# Designing a minibinder against PaREP6

The target is PaREP6, a protein from Thermoproteota, and the sequence used here may be a single domain of it. Its binding site is mostly helical, with some loop residues, and mixes nonpolar side chains with charged and polar ones.

Target sequence: MEDFKKFKEEAREIRRKYANWDFINSLSPRLKYALVYYIEEGDLYIASRIAGITMEEMNELRIKANIPNVN

The binder is an 81-residue minibinder that meets this site with three strands, a loop and its second helix.

Starting sequence: EVKVEIYLFKSKGELNLYIRVYSDSEKKNIEEEVKAIMKAVKEVFKKYGLDEKSLSKIEKLLRRRYKYGGHFSFQVNVEKA

Backbone model:
């Protein structure tokens, strides 16, 4: 239980730490919400559905926002 | 019972494999599911001519993620063979 919670928290902190918030805050509300979801949960597919774009486009958006993929 | 979804996509000139797993199994019976998922992953690798060097990394991630429950996803870079 603690290892699972610790992993999720550490991954979230890494994504938050490296994220380019100036870029994220310049986006439409829908895209911003999708990137914030990705920072919190790390799920590319669900983030793409929130944003209404393809996984390819969402992955490129994540990279533009400087958010690492944490496995 | 296990359900797996596998998406292969290209982004920024790199191939990415996204794997989503839905599993109701208790942790004690994950070996059969891991084998079935890896069989499906290998079929995707064969279909698209992917370099098999990534298979061990994918299996390691899969086994690690089962520690957190039966619904999870991860994304890895893969290469053509």
């Amino acid at each position: 239980m603690e290892d699972f919670k610790k992993f999720k928290e550490e991954a979230r902190e890494i994504r938050r730490k490296y994220a380019n918030w100036d870029f994220i805050n310049s986006l439409s509300p829908r895209l911003k919400y999708a990137l914030v979801y990705y920072i919190e949960e790390g799920d590319l597919y669900i983030a793409s559905r929130i944003a209404g774009i393809t996984m390819e486009e969402m992955n490129e958006l994540r990279i533009k926002a400087n958010i690492p993929n944490v496995n | 019972e296990v359900k797996v979804e596998i998406y292969l996509f290209k982004s920024k000139g790199e191939l990415n494999l996204y794997i989503r797993v839905y599993s109701d199994s208790e942790k004690k019976n994950i070996e059969e599911e891991v084998k079935a998922i890896m069989k499906a992953v290998k079929e995707v690798f064969k279909k698209y001519g992917l370099d098999e060097k990534s298979l061990s990394k994918i299996e390691k991630l899969l086994r690690r993620r089962y520690k957190y429950g039966g619904h999870f996803s991860f994304q890895v870079n893969v290469e053509k063979a």

All structures here are computed, and the effect of each edit is inferred from a prediction of the interface, not measured. Each variant is made from, and compared with, the parent sequence, meaning the best design so far. Edits always refer to binder residues.

1. On binder strand 1, Y7 rests against target M55, and S11 hydrogen-bonds to target N59. What happens with Y7F and S11H together? Result: A large predicted loss, and the parent sequence stays. The variant cannot be placed reliably on the target. Histidine may be too bulky beside N59, or the tyrosine hydroxyl may matter, but the paired edits leave the cause open.

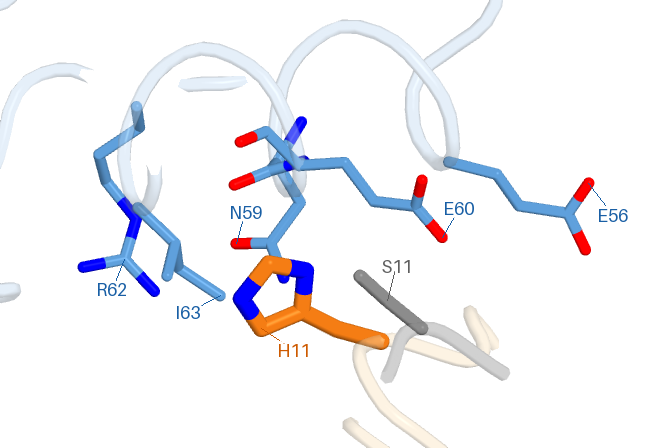
S11H, with the variant overlaid on the parent's pose near target N59, E60 and I63, showing the old side chain in gray, the new one in orange and target residues in blue. The close-ups each come from a single predicted structure, whose polar contacts are dashed; the text counts only contacts that most of the models share.

2. Binder R20, on strand 2, forms a salt bridge with target D43 and lies against target I46. How does R20L fare? Result: The modelled interface deteriorates sharply, and the edit is dropped. No dependable binding arrangement emerges. Leucine cannot pair with a carboxylate, so it probably leaves D43 without an important partner.

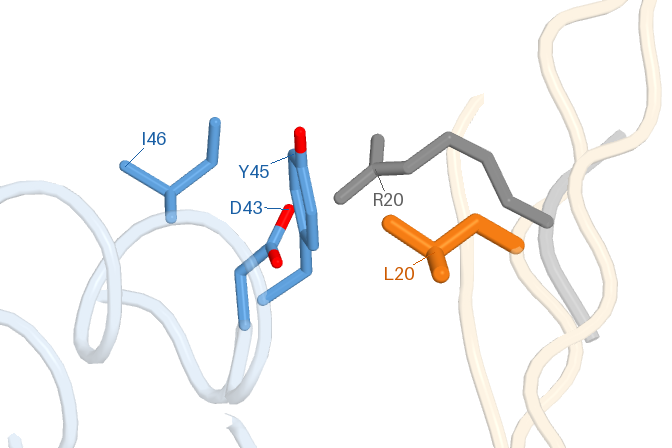
R20L beside target D43, Y45 and I46.

3. On binder helix 2, R64 hydrogen-bonds to the backbone of target N71, and R65 leans on target F7. What do R64E and R65L do? Result: Predicted binding is much weaker, so neither is kept. The binder's position becomes uncertain. The edits remove two positive charges and add a negative one, which may be a poor match near N71, where the modelled target chain ends.

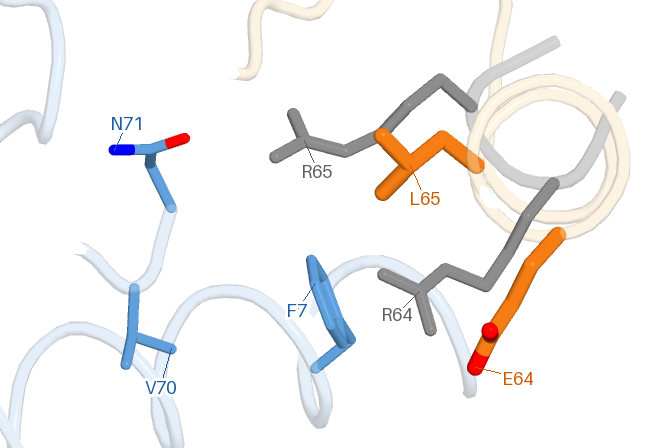
R64E and R65L with target F7, V70 and N71.

4. Binder L61, also on helix 2, sits against target N71. What if L61N accompanies R65L, which replaces the arginine contacting target F7? Result: The pair is computed to be strongly unfavorable and is discarded. There is no reliable pose from which to read contacts. R65L is shared with the previous variant and is a suspect, but making position 61 polar could also disturb packing.

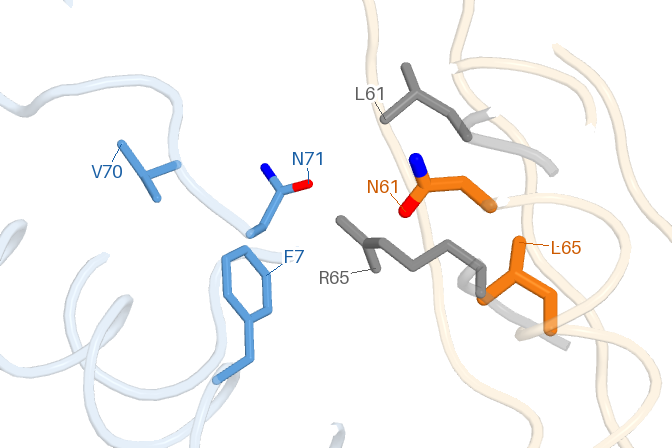
L61N and R65L near target F7, V70 and N71.

5. Binder S11 hydrogen-bonds to target N59, while K57 on binder helix 2 has no consistent target contact. What follows from S11T and K57Y? Result: A predicted gain, and both edits enter the parent sequence. T11 keeps the hydrogen bond and also meets target E60, although binder K12 loosens its contact there. Y57 only grazes target N71. Threonine plausibly helps by adding a methyl group while preserving the hydroxyl, but its contribution cannot be separated from that of Y57.

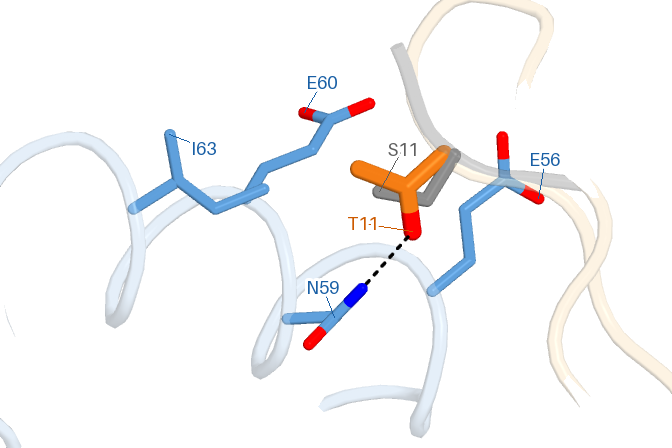
S11T among target E56, N59, E60 and I63.

6. Binder Y7 now lies against target Y45 and M55, and F74 on binder strand 3 just brushes target N71. How do Y7V and F74H affect the design? Result: They are predicted to diminish binding greatly and are not retained. The complex has no trustworthy arrangement. Valine may be too short to cover the surface that tyrosine reaches, and histidine may unsettle the binder's own packing.

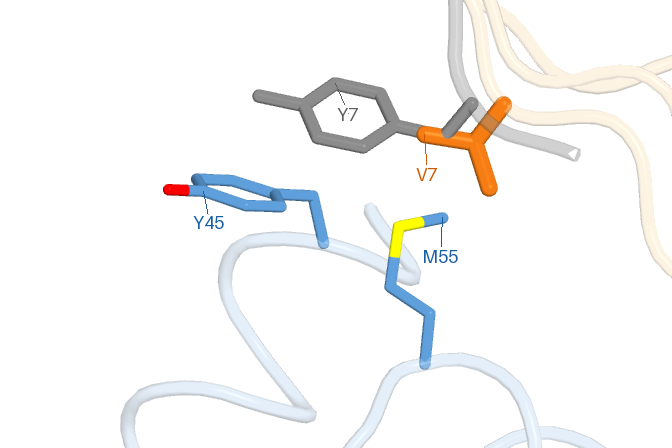
Y7V next to target Y45 and M55.

7. Binder R20 pairs with target D43. What is the effect of R20K, which keeps the positive charge? Result: A large predicted loss, so arginine stays. Lysine still forms the salt bridge, and the contacts therefore do not explain the outcome. Together with R20L, this suggests that arginine's reach or its broad, flat guanidinium group matters beyond charge alone.

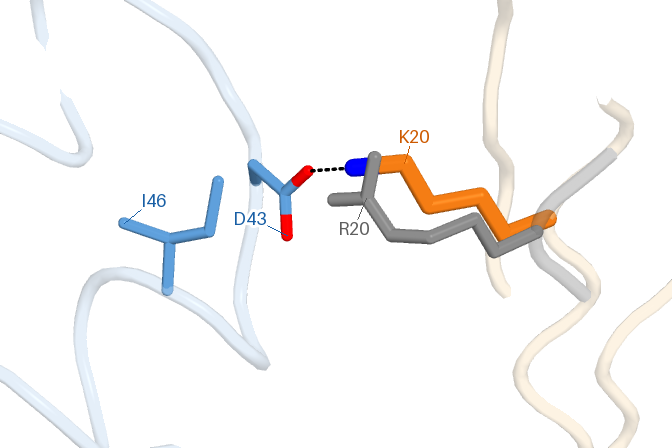
R20K with target D43 and I46.

8. K12, in a binder loop, makes only glancing contact with target E60. What does K12R, another charge-preserving edit, do? Result: The modelled interface improves, and R12 joins the parent sequence. It forms a salt bridge with E60 and lies along both E60 and target I63. The longer side chain probably reaches the carboxylate more easily while covering the nonpolar surface beside it.

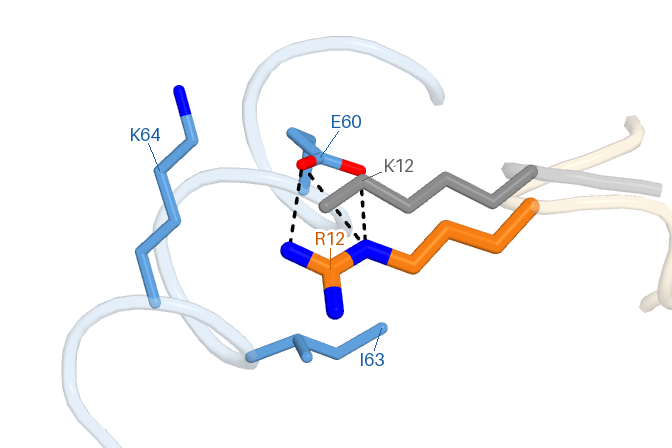
K12R alongside target E60, I63 and K64.

9. Binder T11 hydrogen-bonds to target N59 and touches target E60, while binder R65 rests on target F7. What comes of T11K with R65H? Result: Predicted binding is far weaker, and the parent sequence is unchanged. The variant finds no convincing placement. As with S11H, a larger residue replaces a small hydroxyl-bearing one, which suggests limited room at position 11. In both cases, however, a second edit could be responsible.

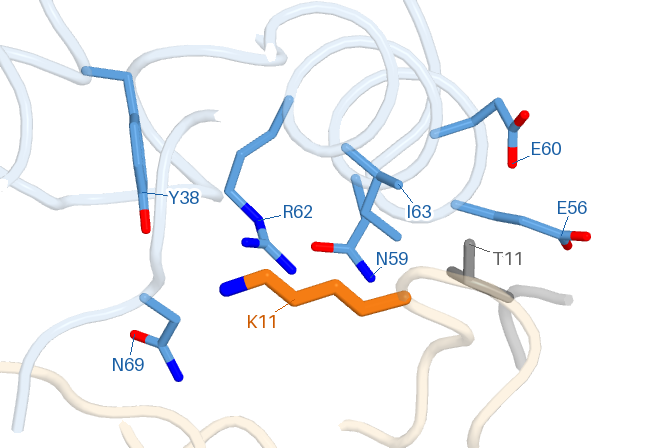
T11K, with the variant superimposed on the parent's pose, near target N59, E60, R62 and I63.

10. Binder L61 and R65 contact target N71 and F7, respectively. How does the design respond to L61T and R65I? Result: The modelled interface deteriorates greatly, and both edits are set aside. Neither new residue keeps a consistent target contact. Binder Y68 leaves target F7, and binder S73 and Q75 lose their hydrogen bonds to target D43 and N59. Binder E14 gains a salt bridge with target R62, but binder R12 approaches the like charge of target K64. Beta-branched residues tend to suit helices less well, and these may shift the whole binder.

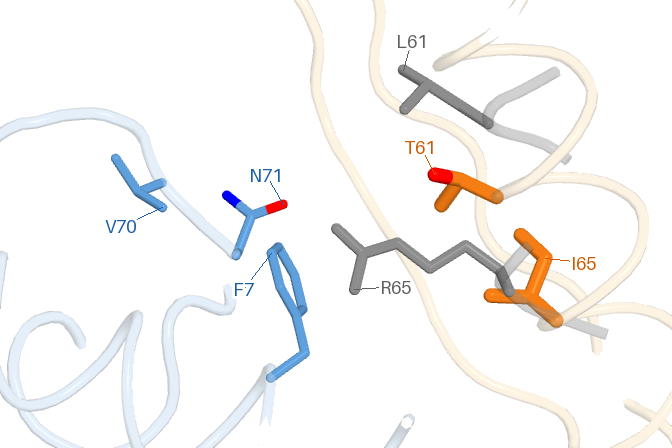
L61T and R65I shown with target F7, V70 and N71.

11. Binder R64 hydrogen-bonds to the target N71 backbone. Q75, on binder strand 3, hydrogen-bonds to target N59 and makes backbone hydrogen bonds with target N69 and N71. What about R64L with Q75H? Result: The combination is computed to be unfavorable and is not kept. L64 only skims target F4. H75 packs against and hydrogen-bonds to N69 and keeps the backbone link to N71, but loses N59. Binder R65 and Y68 leave target F7 for other contacts, so a displaced helix 2 may contribute.

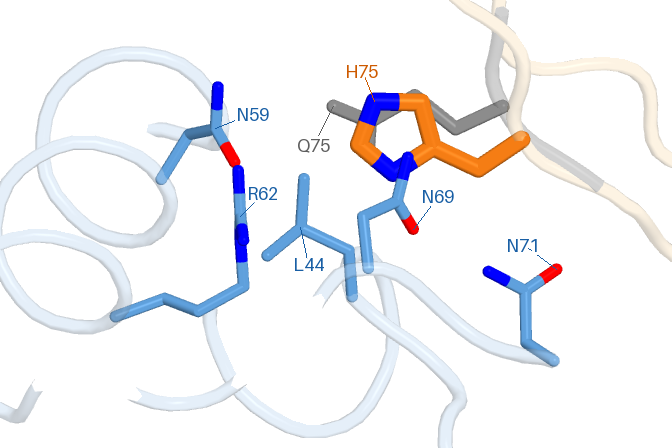
Q75H surrounded by target L44, N59, R62, N69 and N71.

12. Binder R20 engages target D43 and I46, while binder Y57 lightly touches target N71. What do R20I and Y57Q bring? Result: A predicted loss, leaving the parent sequence as it is. I20 rests on target Y45 without a salt bridge, and Q57 has no lasting target contact. Binder Y18 and S73 also lose their hydrogen bonds to D43, with Y18 turning to the target L44 backbone. Arginine may help organize this polar cluster, although Y57Q could share the blame.

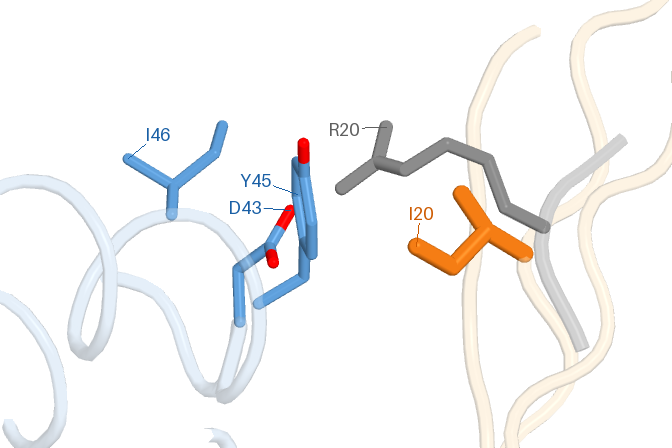
R20I near target D43, Y45 and I46.

13. Binder S73, on strand 3, hydrogen-bonds to target D43. What does S73T do on its own? Result: Predicted binding is weaker, and serine stays. T73 loses the hydrogen bond and makes only marginal contact with target G42 and D43. Binder R20 takes the place of binder Y18 against target Y45. The extra methyl group may crowd this spot and displace its neighbors.

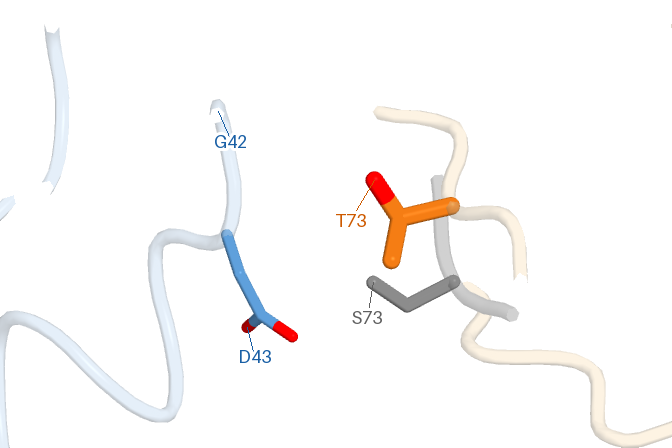
S73T beside target G42 and D43.

14. What if S73G instead removes the binder side chain that hydrogen-bonds to target D43? Result: Predicted binding is essentially unchanged, and the parent sequence keeps serine. G73 scarcely contacts D43, and binder R65 and Y68 move off target F7. Both glycine and threonine lose the hydrogen bond, yet only threonine is penalized, so small size seems to matter more here than the bond.

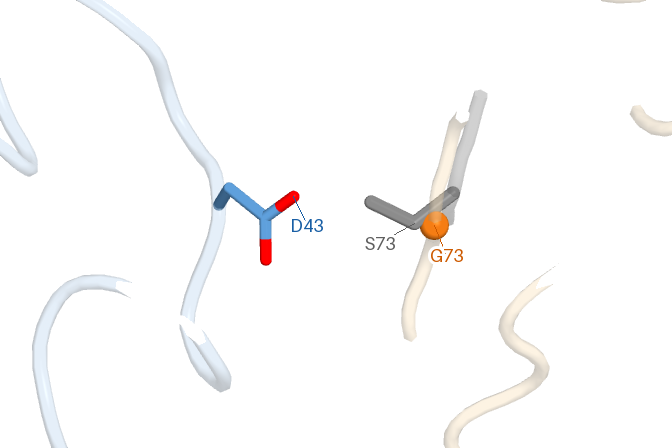
S73G next to target D43.

15. Binder Y18, on strand 2, hydrogen-bonds to target D43 and lies against target Y45 and M55. Binder Q75 hydrogen-bonds to target N59, alongside its backbone links to target N69 and N71. How do Y18V and Q75L fare? Result: They are predicted to boost binding greatly, and both enter the parent sequence. V18 keeps the M55 contact, while L75 nestles against target L44 and N69 with the backbone links intact. Target Y45 gains packing from binder R20 and a hydrogen bond from binder Y22. Binder F9 gives up L44, and binder R65 moves from target F7 to F4. Leucine probably suits the nonpolar L44, and valine may free room around Y45, but neither edit is tested alone.

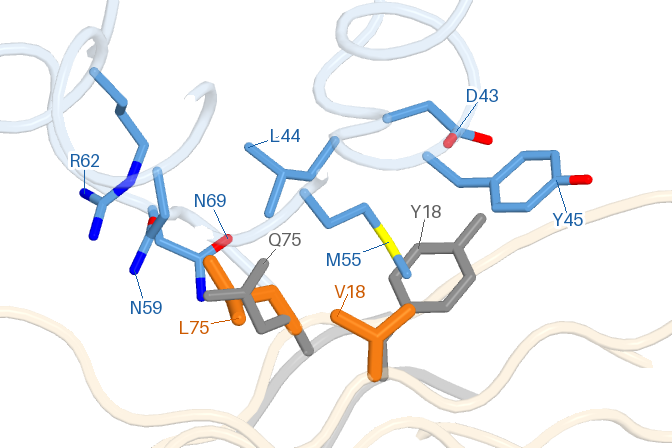
Y18V and Q75L among target D43, L44, Y45, M55, N59 and N69.

16. On binder helix 2, R65 now touches target F4, and Y68 covers target M1 and F4. What is the effect of R65K with Y68L? Result: The modelled interface deteriorates, and neither edit is carried forward. K65 has no stable target contact, and L68 keeps only F4. Binder R64 and K67 move onto F4, but the salt bridge from binder R20 to target D43 disappears, as do the contacts of binder Y7 and Y22 with target Y45. The larger original side chains may help hold the strands in position as well as the helix.

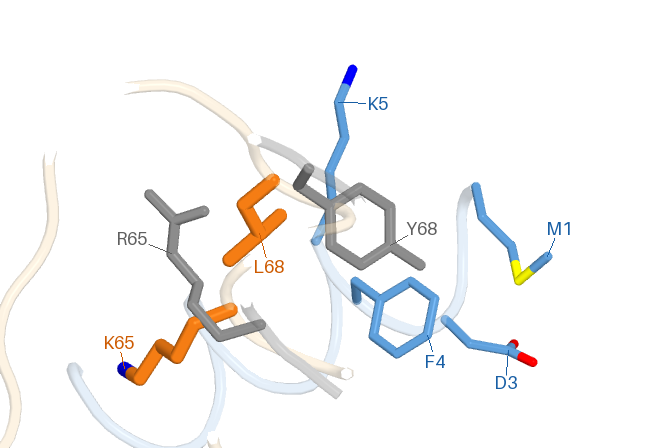
R65K and Y68L with target M1, D3, F4 and K5.

The best design overall is variant 15, which carries S11T, K12R, Y18V, K57Y and Q75L. It shows a large predicted gain over the starting design, and its interface is modelled with confidence.

Final sequence: EVKVEIYLFKTRGELNLVIRVYSDSEKKNIEEEVKAIMKAVKEVFKKYGLDEKSLSYIEKLLRRRYKYGGHFSFLVNVEKA

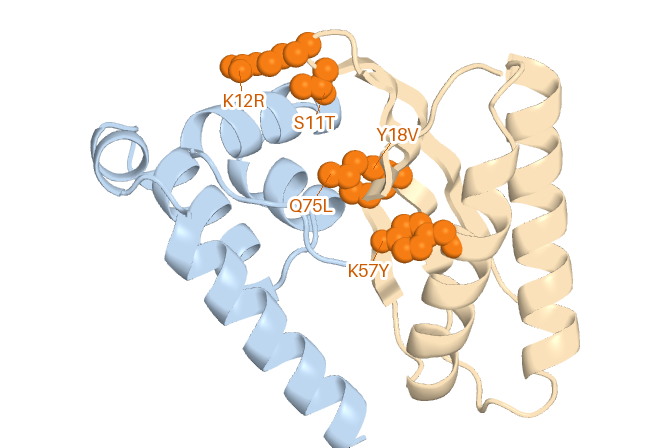
The whole final complex, with the target in pale blue, the binder in pale orange and the side chains that differ from the start as orange spheres.

What does PaREP6 want from a binder? The predictions favor nonpolar cover for target L44, Y45 and M55, supplied by aromatic binder Y7 and F9 and by the jointly introduced V18 and L75. Backbone hydrogen bonds tie position 75 to target N69 and N71, and binder Y22 hydrogen-bonds to target Y45.

Around this patch, they favor arginine over lysine at binder positions 12 and 20, facing target E60 and D43. A small hydroxyl-bearing residue at position 11, threonine in the best design, suits target N59, and position 73 accepts serine or glycine. On helix 2, binder L61 meets target N71, while R64, R65 and Y68 cover target M1, F4 and F7.

The predictions argue against replacing R20 or enlarging S73. They also suggest caution with bulky residues at position 11 and with substitutions at Y7, L61, R64, R65, Y68 or F74, although that evidence comes entirely from paired edits.